# Editing a nanobody against a Methylobacterium PepSY domain-containing protein

The target is a PepSY domain-containing protein from Methylobacterium.

Target sequence: MTPRETGQIPPTALADGRVGADWMPAAEIRQRLLDTGYTSVTELKPDDGLWDGKGIKNGMEVRFHVDPRTGAMLSERADD

Starting nanobody (VHH), numbered sequentially along the chain: EVQLVESGGGLVQAGGSLRLSCVASGINVDDYYLAWYRQPPGNERDWVATIGGDLINYADSVKGRFTVSRDNAKNTLYLQMNSLEPEDTATYYCWDVDDRIWGQGTLVTVSS

Folding the sequences together gives this model.
Amino acid sequence: MTPRETGQIPPTALADGRVGADWMPAAEIRQRLLDTGYTSVTELKPDDGLWDGKGIKNGMEVRFHVDPRTGAMLSERADD
Amino acid sequence: EVQLVESGGGLVQAGGSLRLSCVASGINVDDYYLAWYRQPPGNERDWVATIGGDLINYADSVKGRFTVSRDNAKNTLYLQMNSLEPEDTATYYCWDVDDRIWGQGTLVTVSS
Repeated sequence: MTPRETGQIPPTALADGRVGADWMPAAEIRQRLLDTGYTSVTELKPDDGLWDGKGIKNGMEVRFHVDPRTGAMLSERADD
Repeated sequence: EVQLVESGGGLVQAGGSLRLSCVASGINVDDYYLAWYRQPPGNERDWVATIGGDLINYADSVKGRFTVSRDNAKNTLYLQMNSLEPEDTATYYCWDVDDRIWGQGTLVTVSS
């Protein structure tokens, strides 16, 4: 178990965010989420070929998955 | 066990239309996030469309031409493809985003 406090970026996550030449970087994914109504992005990591994360949207904690090549939202569920 | 089975692919002339089907078992299409991806020959799989919850979204290259929908009674996901172009030639895959399960794919070939 390697829990880190919110706001820390794991050293390899930024490198993995650019693993495919065609992957959108984590910084760009984060900015797009903030532009579409998230007030914060509290987690963002590569997981099994997708960007996997959590954020706050409309005052609610939301878990999401994003296509790494297009930045498209693939799923968005409340994280009770 | 989750299974997804695509059908409806084939050869069509540019400007034509096709409707792809993805019949699901082991899940209820109404309760899951589902997507269409396509793999052009010699290339990686590209996202096409997503449906789930209140989310319906399309890749810019297909917006206005393709429509994703569900029929809950038949437990089936559809992709209606209009105004097809040769660049739409690909194997189309249905994907269960929640379970990370792919269908077998259905080939669409668009001739000029």

Every structure and outcome described here is a computed prediction, and none comes from a measurement.

1. With p.Tyr33Thr/p.Leu55Tyr/p.Arg100Asp, predicted affinity falls far below that of the starting nanobody, which remains the parent sequence. The variant cannot be placed reliably. In the parent, binder Tyr33 lies along target Ser75, Glu76 and Arg77, and binder Leu55 rests on target Met73. Binder Arg100, in CDR3, forms a salt bridge with target Asp48, hydrogen-bonds to its backbone and to His65, and leans on Leu50. An aspartate could repel Asp48, though any of the edits may contribute.

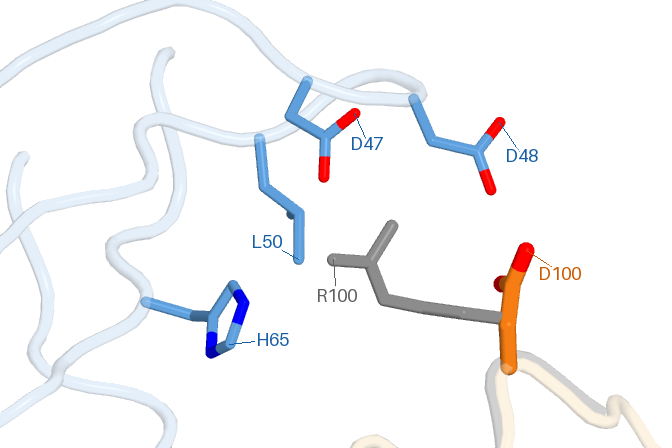
Edit p.Arg100Asp is overlaid on the parent pose, with the old side chain gray, the new one orange, and target Asp47, Asp48, Leu50 and His65 blue. The close-ups each come from a single predicted structure, whose polar contacts are dashed; the description keeps to bonds found in a majority of the models.

2. The design p.Tyr32Asp/p.Val97Pro/p.Arg100Tyr is predicted to bind much worse, and yields no dependable pose. In the parent, binder Tyr32 only grazes target Arg77, while binder Val97 sits against target Leu74. Proline removes a backbone NH and constrains the loop, and tyrosine cannot make arginine's salt bridge, so both CDR3 edits are plausible causes.

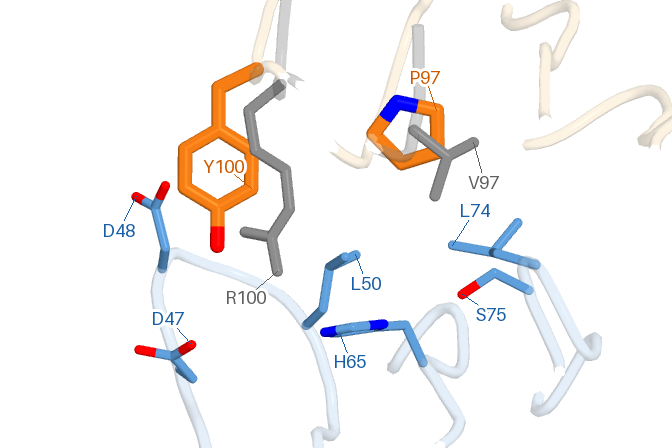
Edits p.Val97Pro/p.Arg100Tyr are laid onto the parent pose beside target Asp47, Asp48, Leu50, His65 and Leu74.

3. Predicted affinity is far lower for p.Tyr33Ser/p.Arg100Tyr, whose placement is uncertain. Binder Tyr33, in CDR1, normally covers a target strand and hydrogen-bonds to the backbone of target Glu76. Serine keeps a hydroxyl but is probably too short to do either job. Its effect cannot be separated from that of replacing the arginine.

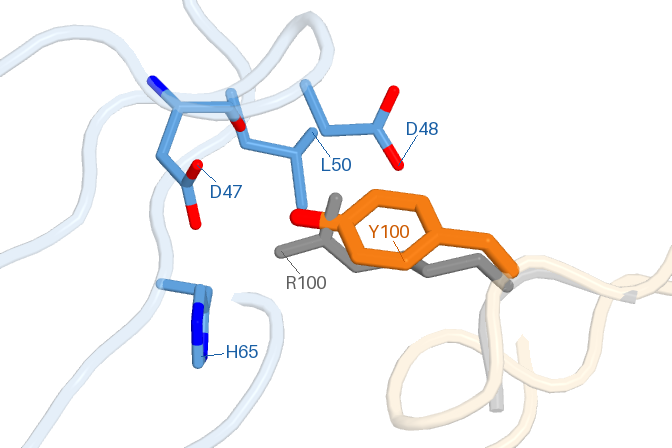
Edit p.Arg100Tyr appears on the parent pose with target Asp47, Asp48, Leu50 and His65.

4. For p.Val97Pro/p.Arg100Tyr, predicted affinity falls steeply. No trustworthy pose shows what becomes of the parent's contacts with target Leu74 and Asp48. This is design 2 with binder Tyr32 left intact, so the CDR3 pair is enough to cause a large predicted loss.

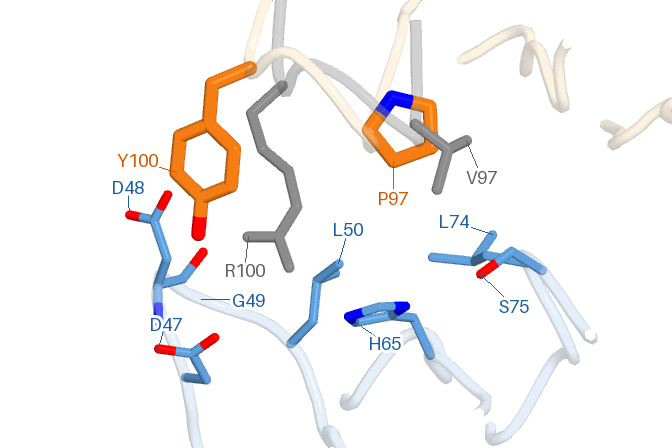
Edits p.Val97Pro/p.Arg100Tyr are superimposed on the parent pose near target Asp48, Leu50, His65, Leu74 and Ser75.

5. The pair p.Tyr32Asp/p.Arg100Tyr is predicted to bind worse than the parent sequence. In a shifted pose, binder Tyr100 lies against target Asp48 and Leu50 and keeps the hydrogen bond to His65, but the salt bridge and backbone bond to Asp48 are gone. Binder Asp32 still only skims target Arg77. Design 2 differs solely by its proline and loses much more, which counts against binder Pro97.

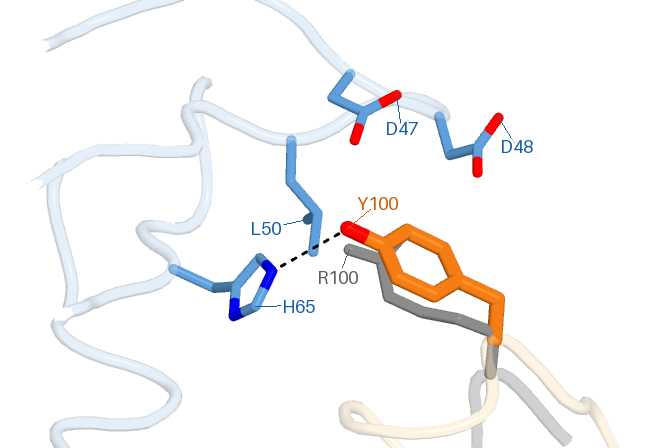
Edit p.Arg100Tyr is shown among target Asp47, Asp48, Leu50 and His65.

6. Combining p.Tyr32Asp/p.Val97Pro gives much lower predicted affinity. The contacts do not explain this: binder Pro97 meets target Leu74 as valine did, binder Asp32 gains a salt bridge with target Arg77, and binder Tyr37 and Thr50 also gain contacts. Proline may strain the CDR3 backbone, a cost that contacts alone would not reveal.

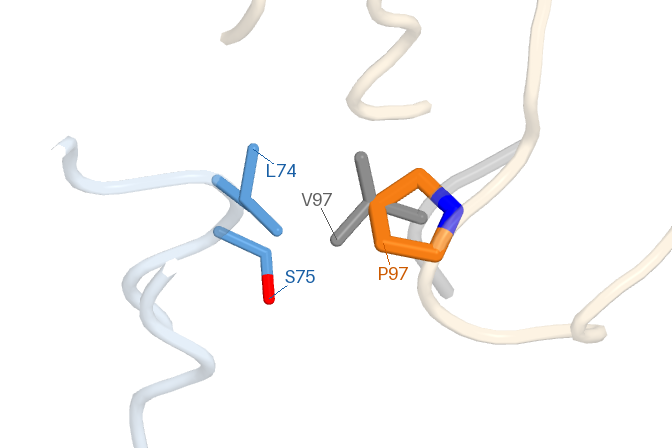
Edit p.Val97Pro is shown by target Leu74 and Ser75, with the parent laid onto the new pose.

7. With p.Asn28Asp/p.Tyr32Asp/p.Trp95Phe, predicted affinity rises, and this design becomes the parent sequence. Binder Phe95 rests on target Leu50 as tryptophan did, while binder position 28 stays off the target and position 32 stays marginal. Elsewhere, binder Tyr37, Glu44 and Val97 gain packing against target Asp67, Arg69 and His65, respectively, and binder Trp47 loses target Thr70. The smaller ring may let the surfaces settle together while still covering the leucine, but no edit is tested alone.

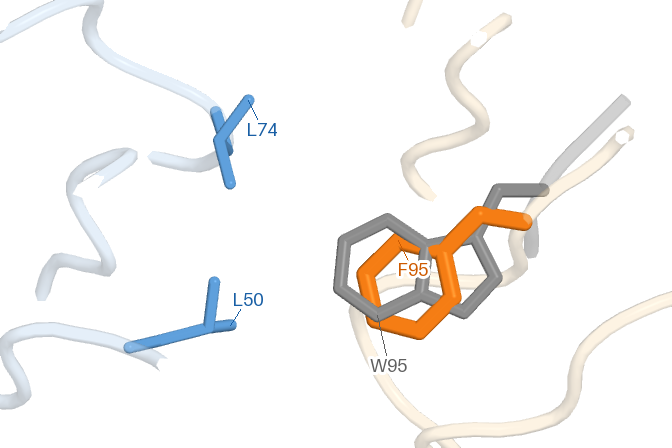
Edit p.Trp95Phe is shown with target Leu50 and Leu74.

8. The design p.Asp31Ser/p.Asp32Thr/p.Val97Ile is predicted to bind worse than the new parent sequence. Binder position 31 loses its backbone hydrogen bond to target Arg77, and position 32 loses its faint contact there. Binder Ile97 touches target His65 and Leu74, just as valine did. Removing acidic side chains near the arginine may loosen CDR1, or the larger isoleucine may fit less comfortably.

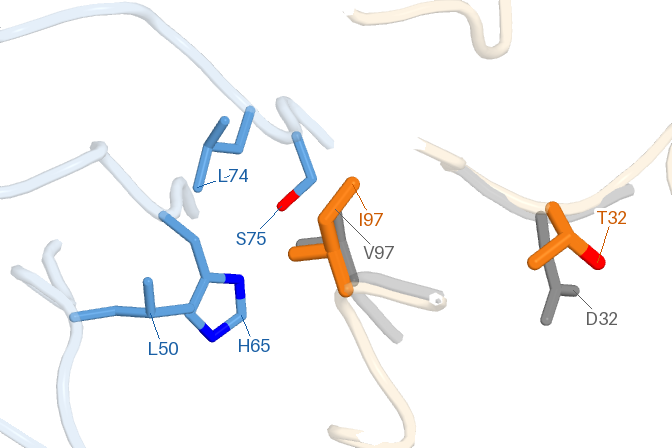
Edits p.Asp32Thr/p.Val97Ile appear with target Leu50, His65, Leu74 and Ser75, the parent overlaid on the new pose.

9. Predicted affinity is essentially unchanged by p.Asp31Asn/p.Asp54Thr, and the parent sequence stays. Binder Asn31 keeps the hydrogen bond to target Arg77, as it can when the bond uses the binder's backbone. Binder position 54, in CDR2, has no lasting target contact before or after. Binder Leu55 slips off target Leu74 without an evident net cost.

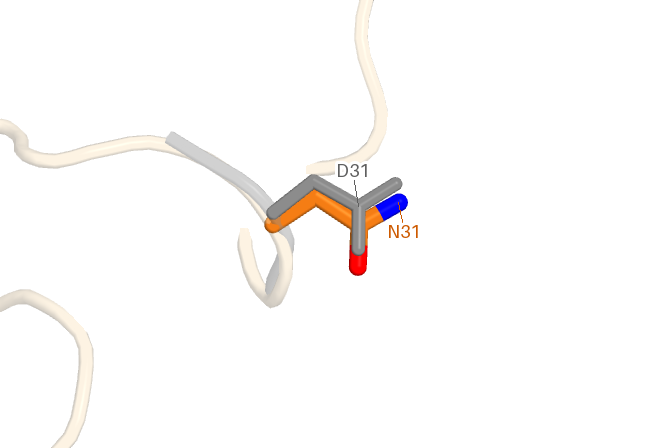
Edit p.Asp31Asn is shown with no target residue close enough to draw.

10. With p.Gly53Ser/p.Ile56Thr/p.Asp99Asn, the nanobody is predicted to bind about as well as before, and the edits are not kept. None of these binder positions engages the target steadily in either form, which probably explains the tolerance. Binder Trp47 regains target Thr70, with no clear benefit.

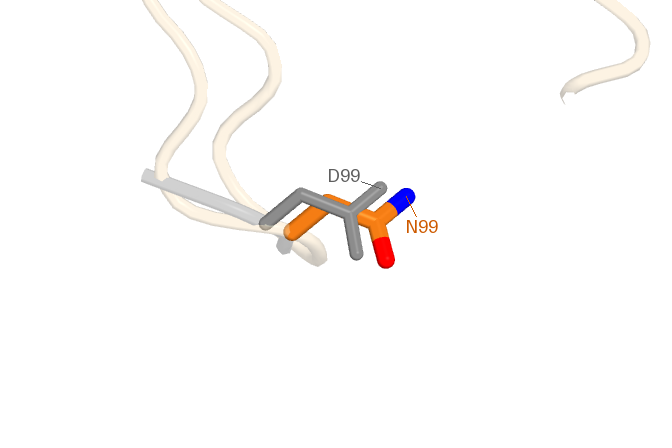
Edit p.Asp99Asn is shown without target residues, none being near enough.

11. Predicted affinity falls sharply with p.Tyr33Lys/p.Arg100Lys, and no reliable pose emerges. In the current parent, binder Arg100 engages both the charges and the backbones of target Asp47 and Asp48, besides bonding to His65. Lysine keeps the charge but lacks arginine's flat array of hydrogen-bond donors. At binder position 33, it also replaces an aromatic ring with a positive charge near target Arg77. Either could be costly.

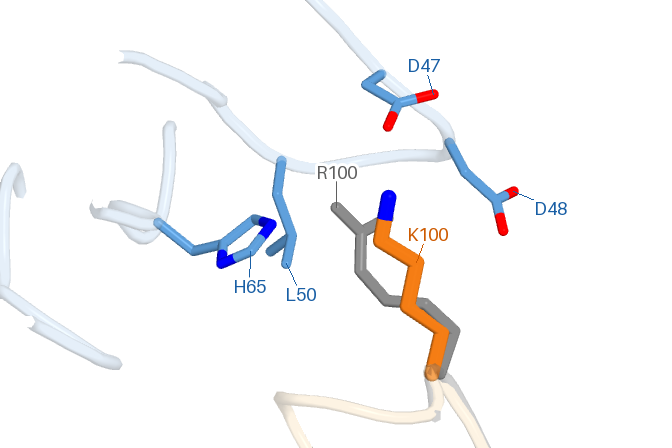
Edit p.Arg100Lys is placed on the parent pose beside target Asp47, Asp48, Leu50 and His65.

12. The design p.Leu55Val/p.Asp98Tyr/p.Arg100Asn has far lower predicted affinity, and its position on the target is unresolved. It removes the charges behind the salt bridges from binder Asp98 to target Arg77 and from binder Arg100 to target Asp47 and Asp48. Valine may also fall short of target Met73 and Leu74, which binder Leu55 reaches. The individual costs are unknown.

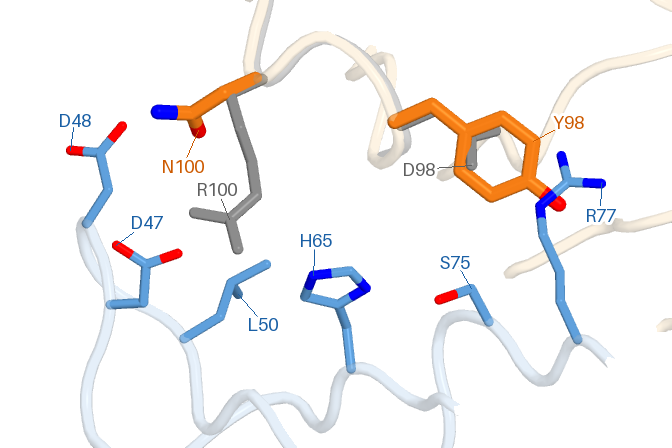
Edits p.Asp98Tyr/p.Arg100Asn are overlaid on the parent pose with target Asp47, Asp48, His65, Ser75 and Arg77.

13. Carrying p.Thr50Trp/p.Arg100Asn, the nanobody is predicted to bind much worse. Without a credible model of this complex, the parent is the only guide. There, compact binder Thr50 in CDR2 sits against target Leu74, where tryptophan may be too bulky. Asparagine at binder position 100 is probably too short to span target Asp47, Leu50 and His65.

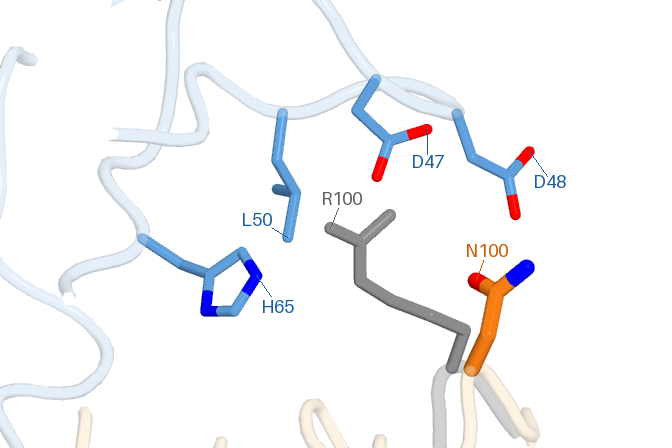
Edit p.Arg100Asn is laid onto the parent pose near target Asp47, Asp48, Leu50 and His65.

14. For p.Asp98Glu/p.Arg100Tyr, predicted affinity is higher, making this design the parent sequence. Binder Glu98, one methylene longer than aspartate, keeps the salt bridge to target Arg77 and adds packing against Ser75 and Arg77. Binder Tyr100 gives up arginine's salt bridges but lies across target Asp47, Asp48, Leu50 and His65, hydrogen-bonding to His65 and the Asp47 backbone. Binder Val97 now also reaches target Ser75. Broader packing may outweigh the lost charge. Since Tyr100 also occurs in designs 2 to 5, any benefit may depend on neighbors such as binder Phe95 or Glu98.

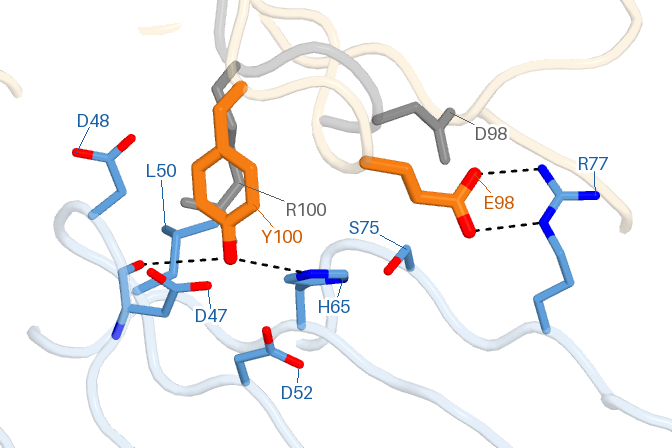
Edits p.Asp98Glu/p.Arg100Tyr are shown with target Asp47, Asp48, Leu50, His65, Ser75 and Arg77.

15. With p.Leu55Ser/p.Tyr100Arg, predicted affinity falls a long way. Binder Ser55 loses leucine's hold on target Met73 and Leu74, a nonpolar patch ill suited to a small polar side chain. Binder Arg100 hydrogen-bonds to target His65 and the backbones of Asp47 and Asp48, but keeps only Leu50 from tyrosine's packing and does not recover its earlier salt bridges. Lost packing at both sites is a likely explanation.

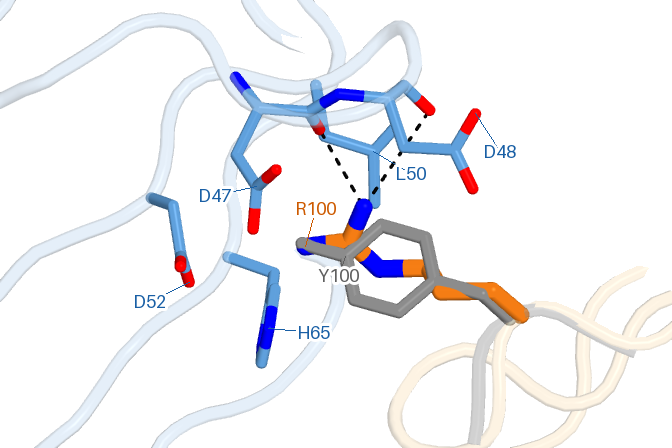
Edit p.Tyr100Arg is shown among target Asp47, Asp48, Leu50, Asp52 and His65.

16. The pair p.Phe95Met/p.Val97Gln is predicted to bind far worse and cannot be positioned with confidence. In the parent, binder Phe95 covers target Leu50, and binder Val97 nestles against target His65, Leu74 and Ser75. Methionine replaces a rigid ring with a flexible chain, and glutamine brings a polar amide to a largely nonpolar spot. Either may unsettle this hydrophobic center.

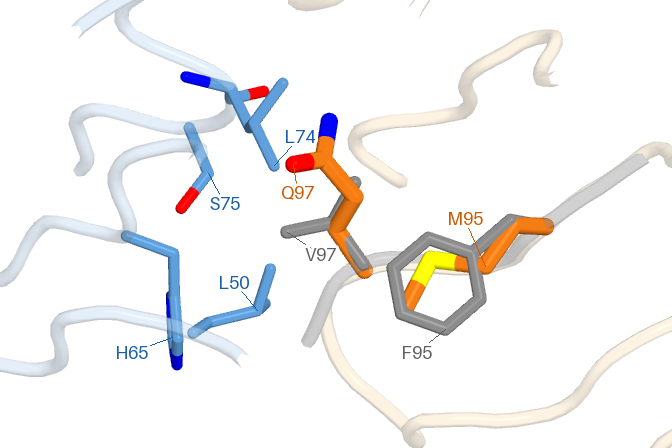
Edits p.Phe95Met/p.Val97Gln appear on the parent pose with target Leu50, His65, Leu74 and Ser75.

17. Predicted affinity is much lower for p.Tyr33Lys/p.Glu98Val/p.Tyr100Lys, which has no dependable pose. Target Arg77 loses its acidic partner, binder Glu98, and would face a lysine where binder Tyr33 lay. A lysine at binder position 100 might suit the nearby target aspartates in charge, but is unlikely to reproduce the ring's broad contact.

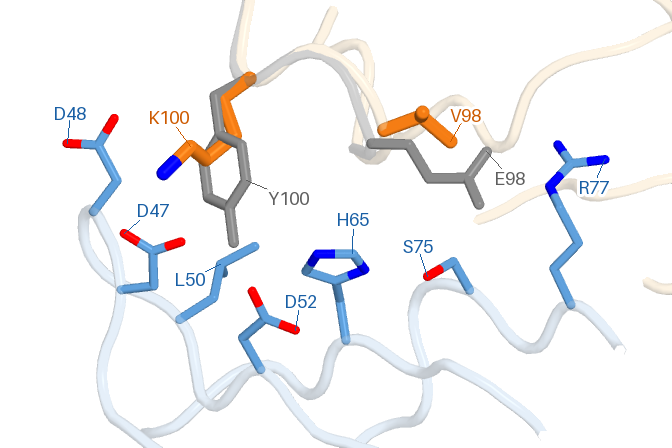
Edits p.Glu98Val/p.Tyr100Lys are superimposed on the parent pose near target Asp47, Asp48, Leu50, His65 and Arg77.

18. The design p.Asp32Ala/p.Tyr33Phe/p.Leu55Thr is predicted to bind much worse, so the parent sequence stands. Its pose is too uncertain to read. Phenylalanine keeps the ring of binder Tyr33 but lacks the hydroxyl that presumably bonds to the target Glu76 backbone. Threonine offers target Met73 and Leu74 less nonpolar surface than leucine, and alanine removes a charge near target Arg77. These small losses may add up.

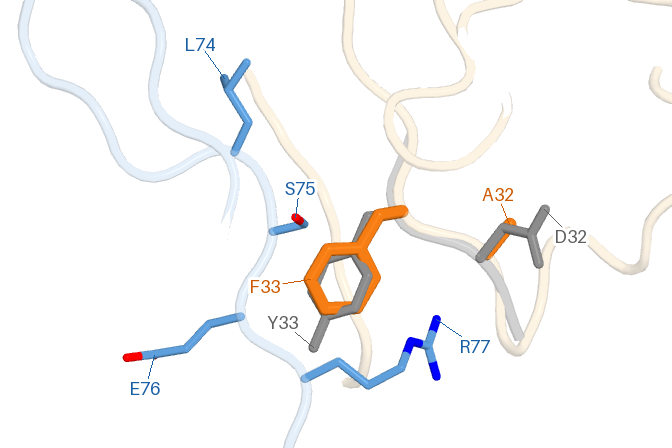
Edits p.Asp32Ala/p.Tyr33Phe are overlaid on the parent pose with target Leu74, Ser75, Glu76 and Arg77.

The best design overall is design 14, which carries p.Asn28Asp/p.Tyr32Asp/p.Trp95Phe/p.Asp98Glu/p.Arg100Tyr. It is predicted to bind far better than the starting nanobody, and its interface is modeled with confidence.

Final sequence: EVQLVESGGGLVQAGGSLRLSCVASGIDVDDDYLAWYRQPPGNERDWVATIGGDLINYADSVKGRFTVSRDNAKNTLYLQMNSLEPEDTATYYCFDVEDYIWGQGTLVTVSS

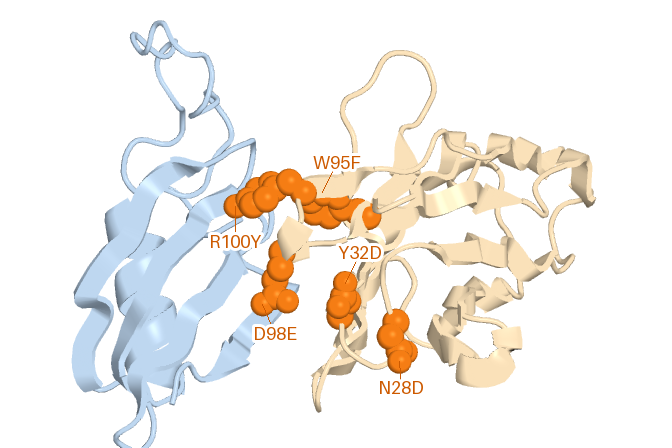
The final complex is shown with the target pale blue, the binder pale orange, and side chains that differ from the start as orange spheres.

The predictions favor a binder that covers target Leu50, Met73 and Leu74 with well-fitted, mostly nonpolar side chains: Phe95 and Val97 in CDR3, with Thr50 and Leu55 in CDR2. Toward target Ser75, Glu76 and Arg77, they favor the ring and hydroxyl of binder Tyr33, an acid at position 98, and a backbone hydrogen bond from position 31, supplied by aspartate or asparagine. Binder position 100 appears to need a large side chain that both rests on target Leu50 and hydrogen-bonds to His65. Arginine does this, but the best predicted combination is tyrosine alongside binder Glu98 and Phe95.

The framework also contributes. Binder Tyr37 hydrogen-bonds to target Asp67, binder Arg45 and Asp46 hold target Arg69, and binder Trp47 spreads over target Asp67, Thr70, Ala72 and Leu74. These positions are never edited, so alternatives remain untested. Binder positions 53, 54, 56 and 99 lack steady target contacts and tolerate the edits tried.

The predictions disfavor designs with proline or glutamine at binder position 97, methionine at 95, tryptophan at 50, or aspartate, asparagine or lysine at 100, as well as those that replace Tyr33 or Leu55 or remove the acid at 98. Because every design combines edits, these cautions are inferences about individual positions. Overall, the predictions favor close packing with polar partners retained, rather than charge matching alone.